# Substitutions in a nanobody directed at a family 2 glycosyltransferase

The target is a glycosyltransferase family 2 protein from Coriobacteriia.

Target sequence: MTVDIEKSLVSIVMPLYNAEPFLAETINSIIAQTYKNWELIIVDDCSTDSSLTTARRHAKRDSRIRVYSNAHNMGAAKSRNAGLKCVKGDYLAFMDADDVWVPEKLEHQLAYMKSFGLGMCFTSYETIESDGSHRNYVHVPKSITYDGFLKNTITCSHTIAFDLSMVSIKMLVCPDYGNDFDFPEDMVVWLQVLKNGIAAGGLDEVLAKNRKHRGSRSSNKLHAVARTWNAYRKIERINPFYATYCLFWQLTHAVLKRI

Starting nanobody (VHH), numbered sequentially: EVKLVESGGGLVQPGGSLRLSCAASGGIFDVLSMGWYRQTPGKQRDLVADIIGSGSTDYGDSVKGRFTISRDNTKNTVYLQMNSLKPEDTAVYYCAREEAVVVGDLIYERRYWGQGTQVTVSS

A model of the two together, with the target as the first chain:
Amino acid sequence: MTVDIEKSLVSIVMPLYNAEPFLAETINSIIAQTYKNWELIIVDDCSTDSSLTTARRHAKRDSRIRVYSNAHNMGAAKSRNAGLKCVKGDYLAFMDADDVWVPEKLEHQLAYMKSFGLGMCFTSYETIESDGSHRNYVHVPKSITYDGFLKNTITCSHTIAFDLSMVSIKMLVCPDYGNDFDFPEDMVVWLQVLKNGIAAGGLDEVLAKNRKHRGSRSSNKLHAVARTWNAYRKIERINPFYATYCLFWQLTHAVLKRI
Amino acid sequence: EVKLVESGGGLVQPGGSLRLSCAASGGIFDVLSMGWYRQTPGKQRDLVADIIGSGSTDYGDSVKGRFTISRDNTKNTVYLQMNSLKPEDTAVYYCAREEAVVVGDLIYERRYWGQGTQVTVSS
């Protein structure tokens, strides 16, 4: 069991945009993983600070790190999609350039996924302030289903991992609707995977730290509700009555998470 | 098409100096960086020194202060001056050149390697 996991390659896809204050810490948390068989695919989205230079210096010192750049600024979702084209691993994880993994994150998460036959897995995480000080913990449920996720999105993209023998790269591509409407890109991708019957679950172990920035979580609440409504109605094609019910529970769970 | 030719390796006593040269031909512009890596048996290639287009340099921790990388753009050649050599510096030294490659909307680095030159520091 453990021998097969140790031979599996984990591809880590990380979009990068103007994350100079945090990037070295983020990369070092990946280098410090007890699970050593990984590749890090960094896609720089036309950073204007020293982010790209820092990423390239790490790549010159560790051959597991590869750096790509977009020719023009495209946003995080399209940068992740570009990184997916470069994946060589048996497992895939996403990582944000300002977040941190605990040293045992990959080792414990992959072992858990193997033991329970999961194609998709989230972990519990800590939220931290910009300066690294503790804010709160978020605990993920053990059971994750499509319908459950419609009513409660309890995860961050930097905790997720996929078994690529069960989940195709195509399922992980964020759709492009141009400028037709705005939607929560991560949520839509996770729903794409879940509606294909992929076994999914949560590991209730705090294995990551999600950094909160002033303003990064302060997007207009009306816009956040409108974006979620677009996902239900225009992408998932859920009838307006059930969509309202799901939205009610999303808001209820958002309040409960703060307790 | 990119060809890298190293020269200047050899045998030297501890405390001695060597100067490595790497002449590049083919694919001559849009170079992101040129540099030197070294490898001992059973280990991966480690960064020794690197110089990017702006002239900014980076060095491996074990060689900083003893080695100096420089570039002559008119000759498309990069040099590594190695001073105060130690037995631990014994390795095959490889020249590397990184070029930008544009595929669609994505830019990535393609790295080219020389054949390597042996540096031996005897005790």

All structures and binding effects described here are predicted by computation, and none has been measured.

## Phenylalanine in place of Glu98

The first variant puts phenylalanine in place of Glu98, a residue in the binder's CDR3 loop that only grazes target Lys60. Predicted binding is reduced. The variant has no reliable modelled placement on the target, so the cause is uncertain, although a bulky ring may suit the neighborhood of a lysine less well than a carboxylate does. The starting design remains the incumbent, the best design so far.

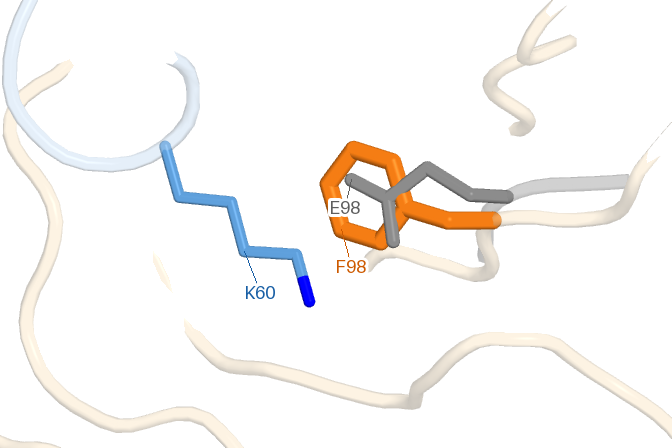
Phenylalanine in place of Glu98 near target Lys60, with the old side chain gray, the new one orange and the target blue. Only one of the repeated predictions is pictured each time, with dashes for its possible hydrogen bonds; some don't hold up in repeat predictions, and the text doesn't count them.

## Aspartate in place of Glu109

Glu109 in CDR3 lies against Arg56, on a target helix, and forms a salt bridge with it. With aspartate in its place, predicted affinity rises, and this variant becomes the incumbent.

Asp109 keeps the salt bridge and adds a main-chain hydrogen bond with Val67 on a target strand. Elsewhere, binder Asp58 gains a salt bridge to target Arg57, while hydrogen bonds from binder Ser56 to target Arg57 and from binder Asp105 to target Ala71 disappear. Being one methylene shorter, aspartate may let the backbone approach the strand while preserving the charge pair.

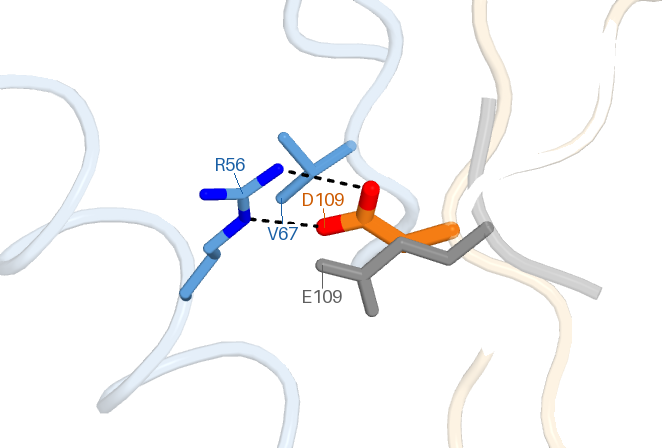
Aspartate in place of Glu109, with target Arg56 and Val67.

## Glycine in place of Glu98

In the incumbent, binder Glu98 rests against target Lys60. Glycine in its place is computed to be strongly unfavorable, and no dependable binding orientation emerges. Glycine may loosen the loop, but like phenylalanine it also removes a negative charge beside the lysine, a plausible common cause.

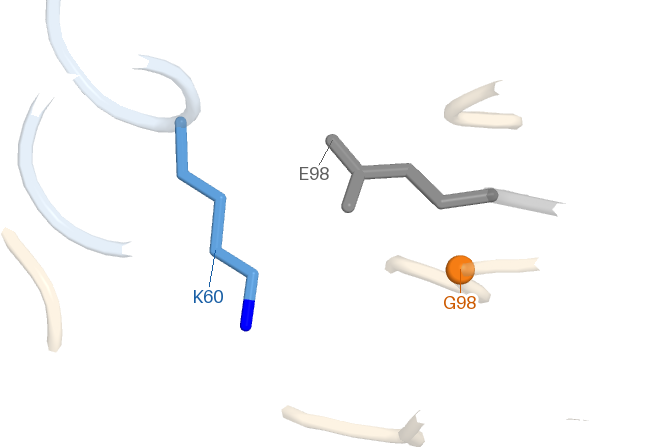
Glycine in place of Glu98, with target Lys60.

## Threonine in place of Ile52

Ile52, in the binder's CDR2, makes only marginal contact with target Lys60. Threonine here is expected to enhance affinity and is carried forward. Its own contact with the lysine is just as marginal, though binder framework residue Gln44 gains a hydrogen bond to target Ser63. A smaller, polar side chain may suit these charged surroundings, but the local contacts do not explain the gain.

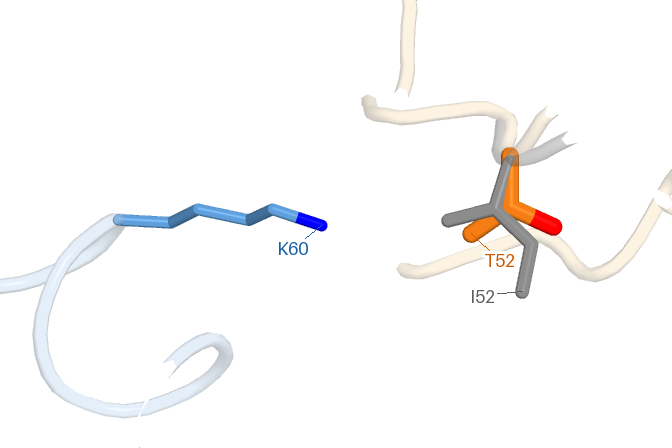
Threonine in place of Ile52, with target Lys60.

## Arginine in place of Ser33

This variant has arginine in place of Ser33, a CDR1 residue that brushes target Lys60. Predicted affinity falls sharply, so serine stays. The complex cannot be modelled with confidence, but a long cationic side chain could crowd the site and repel the lysine.

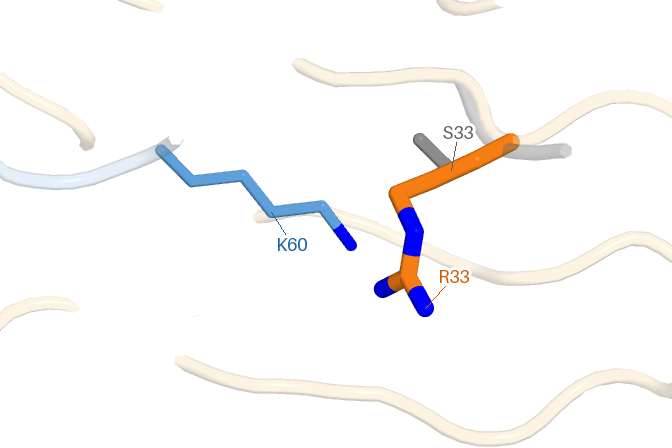
Arginine in place of Ser33 near target Lys60, with the variant overlaid on the earlier design's pose.

## Glutamate in place of Tyr108

Tyr108 in CDR3 lies against target Arg66 and Tyr68. When glutamate takes its place, predicted binding is improved, giving a new incumbent.

Glu108 retains the contact with target Tyr68, and binder Arg111 gains a hydrogen bond to the backbone of target Ala59. An acid probably complements this basic region of the target, although the glutamate forms no salt bridge of its own.

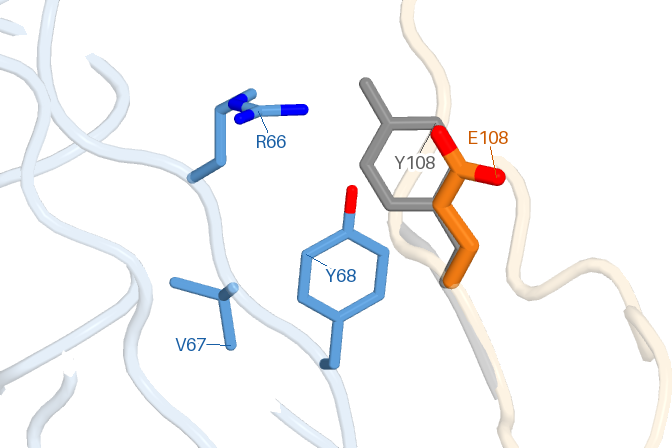
Glutamate in place of Tyr108, with target Arg66, Val67 and Tyr68.

## Glutamine in place of Ser33

Glutamine in place of binder Ser33 puts a neutral amide where serine lightly touches target Lys60. The substitution is computed to be highly unfavorable. Contact with the lysine remains slight, while binder Leu32 leaves target Arg56 and binder Asp105 loses the salt bridge it makes to target Lys85 in the incumbent. The longer side chain may shift how the loops sit without adding a useful contact.

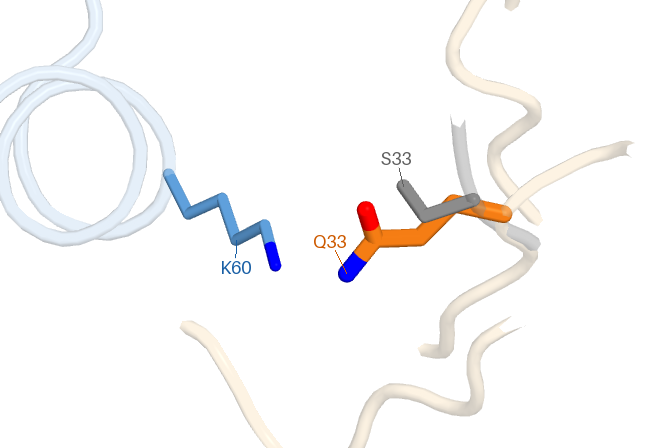
Glutamine in place of Ser33, with target Lys60.

## Lysine in place of Glu108

Binder Glu108 contacts target Tyr68, and lysine in its place reverses the charge. Predicted binding is greatly reduced, so glutamate is kept. No well-defined complex is available to inspect, but repulsion from the target's basic residues would agree with the earlier benefit of an acid here.

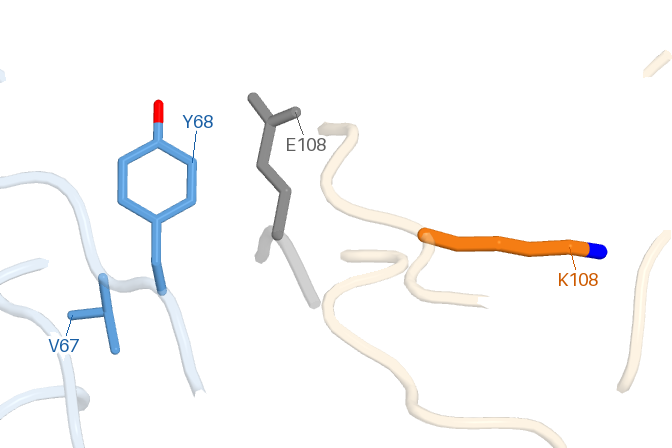
Lysine in place of Glu108 near target Val67 and Tyr68, with the variant overlaid on the earlier design's pose.

## Asparagine in place of Ser33

Here asparagine, a shorter amide than glutamine, stands in place of binder Ser33 at the fringe of target Lys60. This is expected to reduce affinity substantially. Asn33 finds no consistent partner, binder Leu32 loses target Arg56, and binder Arg111 loses its hydrogen bond to target Ala59. Even a modest enlargement appears able to disturb the neighboring leucine.

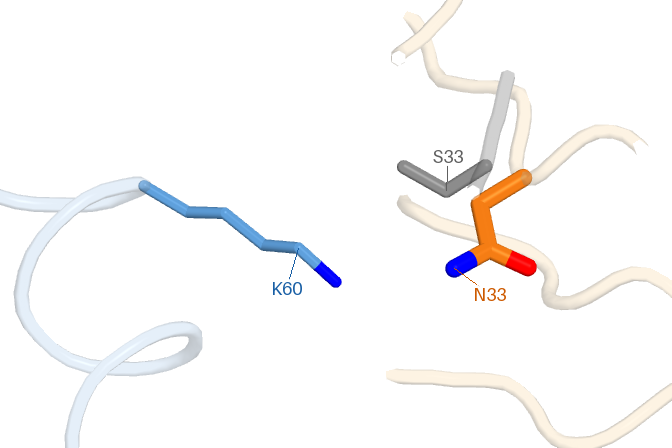
Asparagine in place of Ser33, with target Lys60.

## Tyrosine in place of Ser33

Tyrosine in place of binder Ser33 brings an aromatic ring to the same glancing contact with target Lys60. Predicted affinity falls, though less steeply than with the other replacements for this serine.

Tyr33 rests against the lysine, and binder Tyr37 gains a hydrogen bond to that lysine's backbone, but the salt bridge from binder Asp58 to target Arg57 is lost. The new contacts may partly repay the cost of fitting a larger residue.

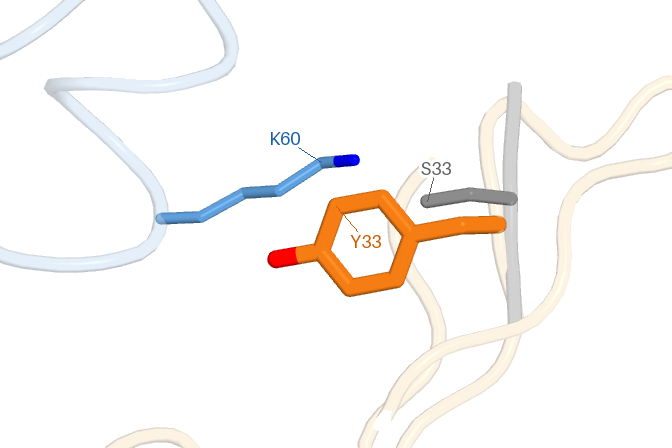
Tyrosine in place of Ser33, with target Lys60.

## Tyrosine in place of Leu32

Leu32 in CDR1 sits against target Arg56. With tyrosine in its place, predicted binding is much reduced. Tyr32 makes no lasting target contact, and the hydrogen bond from binder Arg111 to target Ala59 disappears. The long, rigid ring probably cannot occupy the space that suits leucine.

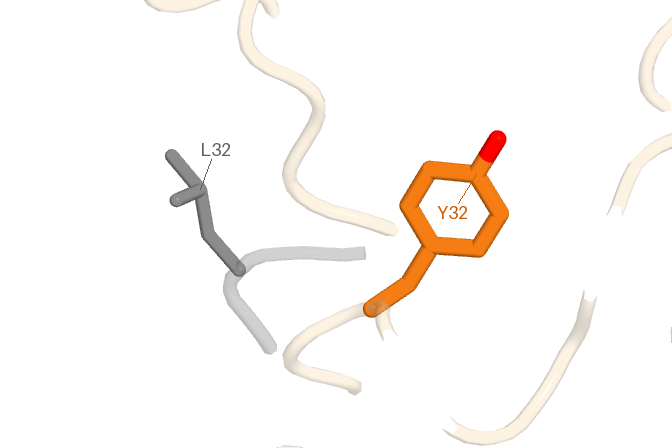
Tyrosine in place of Leu32, with the old binder overlaid on the new pose and no target residue near enough to draw.

## Glutamine in place of Leu106

Leu106 in CDR3 touches both Tyr68 on the target strand and Ala82 on a target helix. Glutamine in its place is computed to be unfavorable.

Gln106 keeps the alanine contact and hydrogen bonds to target Asn70, but gives up the tyrosine. Binder Asp105 and Arg111 also lose their respective links to target Lys85 and Ala59. The new polar bond seems a poor exchange for leucine's nonpolar packing.

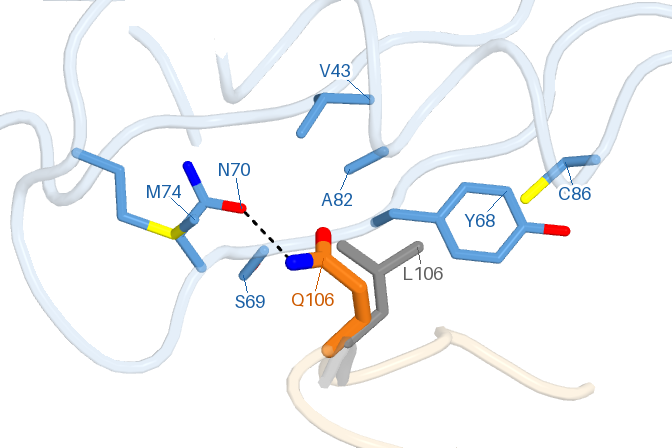
Glutamine in place of Leu106, with surrounding target residues including Tyr68, Asn70 and Ala82.

## Leucine in place of Asp109

Binder Asp109 forms a salt bridge with target Arg56 and meets target Val67 through both packing and a main-chain hydrogen bond. When leucine takes its place, predicted affinity falls steeply. Leu109 touches both residues and keeps the hydrogen bond, but cannot form the salt bridge. That charge pair is therefore likely to be central to this position's contribution.

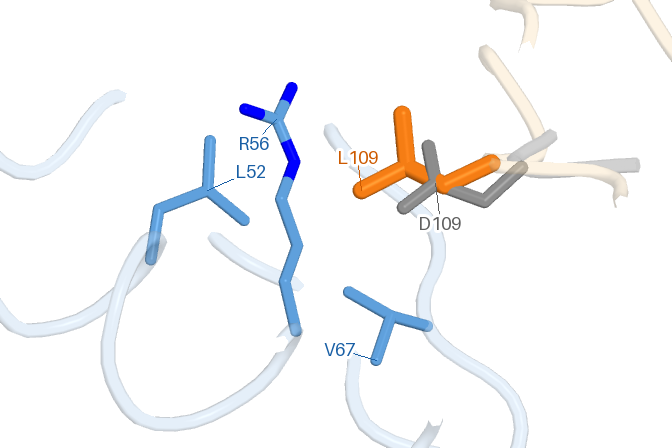
Leucine in place of Asp109, with target Leu52, Arg56 and Val67.

## Leucine in place of Arg111

Arg111 in CDR3 donates a hydrogen bond to the backbone of target Ala59. Substituting leucine is expected to reduce affinity. Leu111 has no side-chain donor and makes no persistent target contact. Binder Glu98 gains a salt bridge to target Lys60, which apparently does not make up for the loss.

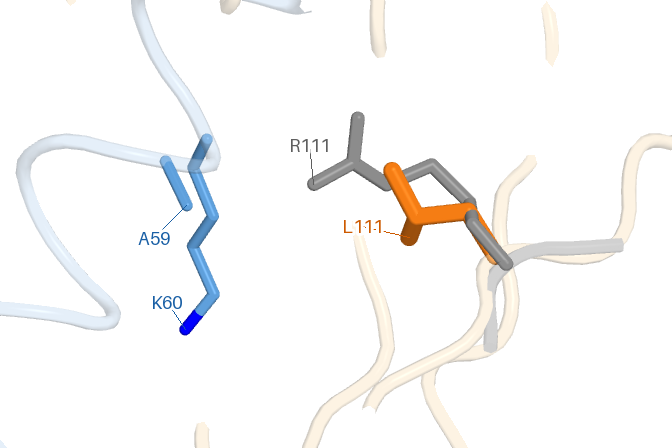
Leucine in place of Arg111, with target Ala59 and Lys60.

## Isoleucine in place of Glu108

Isoleucine in place of binder Glu108 sets a branched hydrocarbon where the acid meets target Tyr68. Predicted binding is markedly reduced.

The tyrosine contact survives, but binder Asp109 loses both its packing and its hydrogen bond with target Val67. Binder Asp105 trades its salt bridge to target Lys85 for a main-chain bond with target Ala71, and binder Asp58 gains packing against target Arg57. Loss of charge may matter, as the tyrosine and lysine comparisons suggest, and branching near the backbone may also shift CDR3 along the strand.

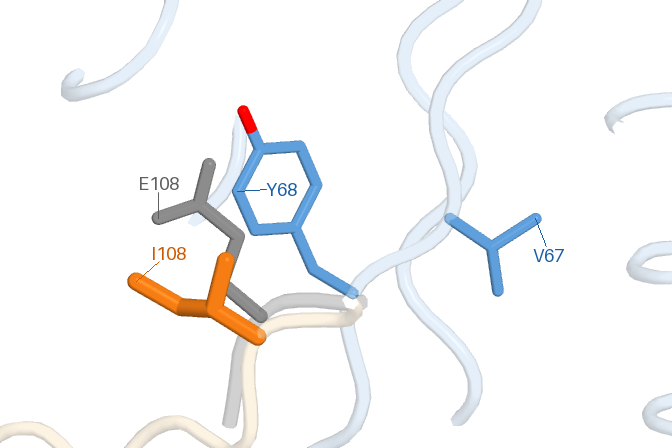
Isoleucine in place of Glu108, with target Val67 and Tyr68.

## Glycine in place of Asp105

Asp105 in CDR3 forms a salt bridge with target Lys85. With glycine in its place, predicted binding is essentially unchanged, and the incumbent is retained. Gly105 has no stable contact with the target, which suggests that this salt bridge adds little, or that glycine's flexibility offsets its loss.

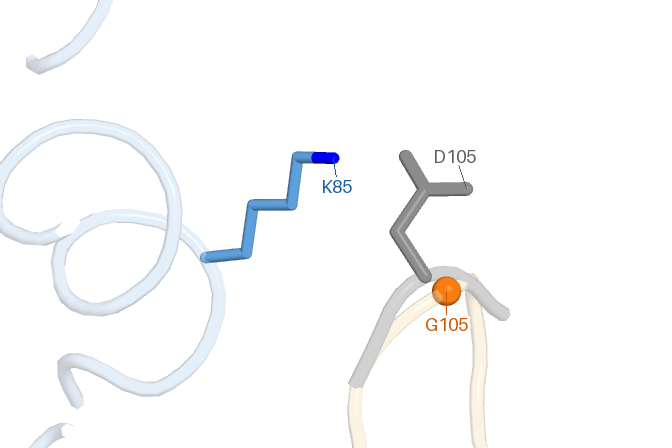
Glycine in place of Asp105, with target Lys85.

## The resulting design and what the target favors

The best design overall carries threonine in place of Ile52, glutamate in place of Tyr108 and aspartate in place of Glu109. Its predicted binding is greatly improved over the start, and its interface is modelled with confidence.

Final sequence: EVKLVESGGGLVQPGGSLRLSCAASGGIFDVLSMGWYRQTPGKQRDLVADITGSGSTDYGDSVKGRFTISRDNTKNTVYLQMNSLKPEDTAVYYCAREEAVVVGDLIEDRRYWGQGTQVTVSS

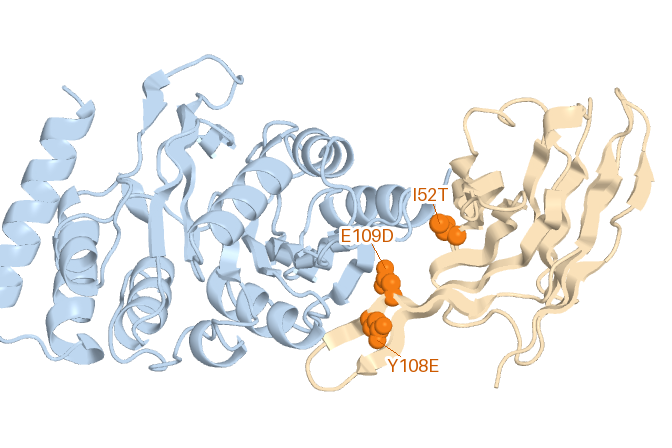
The whole final complex, with the target pale blue, the binder pale orange and the side chains that differ from the start as orange spheres.

The predictions favor a binder that presents acids to the target's basic helix. Binder Asp109 pairs with target Arg56, binder Asp50 with target Lys60, and binder Asp58 with target Arg57 and Arg61, while binder Glu98 lies against the same lysine. Aspartate is preferred at binder position 109, and glutamate at 98 and 108. Salt bridges are not equally valuable, however, since the one from binder Asp105 appears dispensable.

Along the target strand, the favored arrangement joins the backbones of binder Ile107 and Asp109 to target Ser69 and Val67. Leucines at binder positions 32 and 106 supply packing, Arg111 supplies a hydrogen bond donor, and small polar residues suit positions 33 and 52. Binder Gln44, Leu47 and Tyr59 add further contacts, although they, like Asp50, Asp58 and Ile107, are not tested by substitution.

In the binder, the predictions argue against enlarging Ser33, removing the acids at 98, 108 or 109, or placing tyrosine at 32, glutamine at 106 or leucine at 111.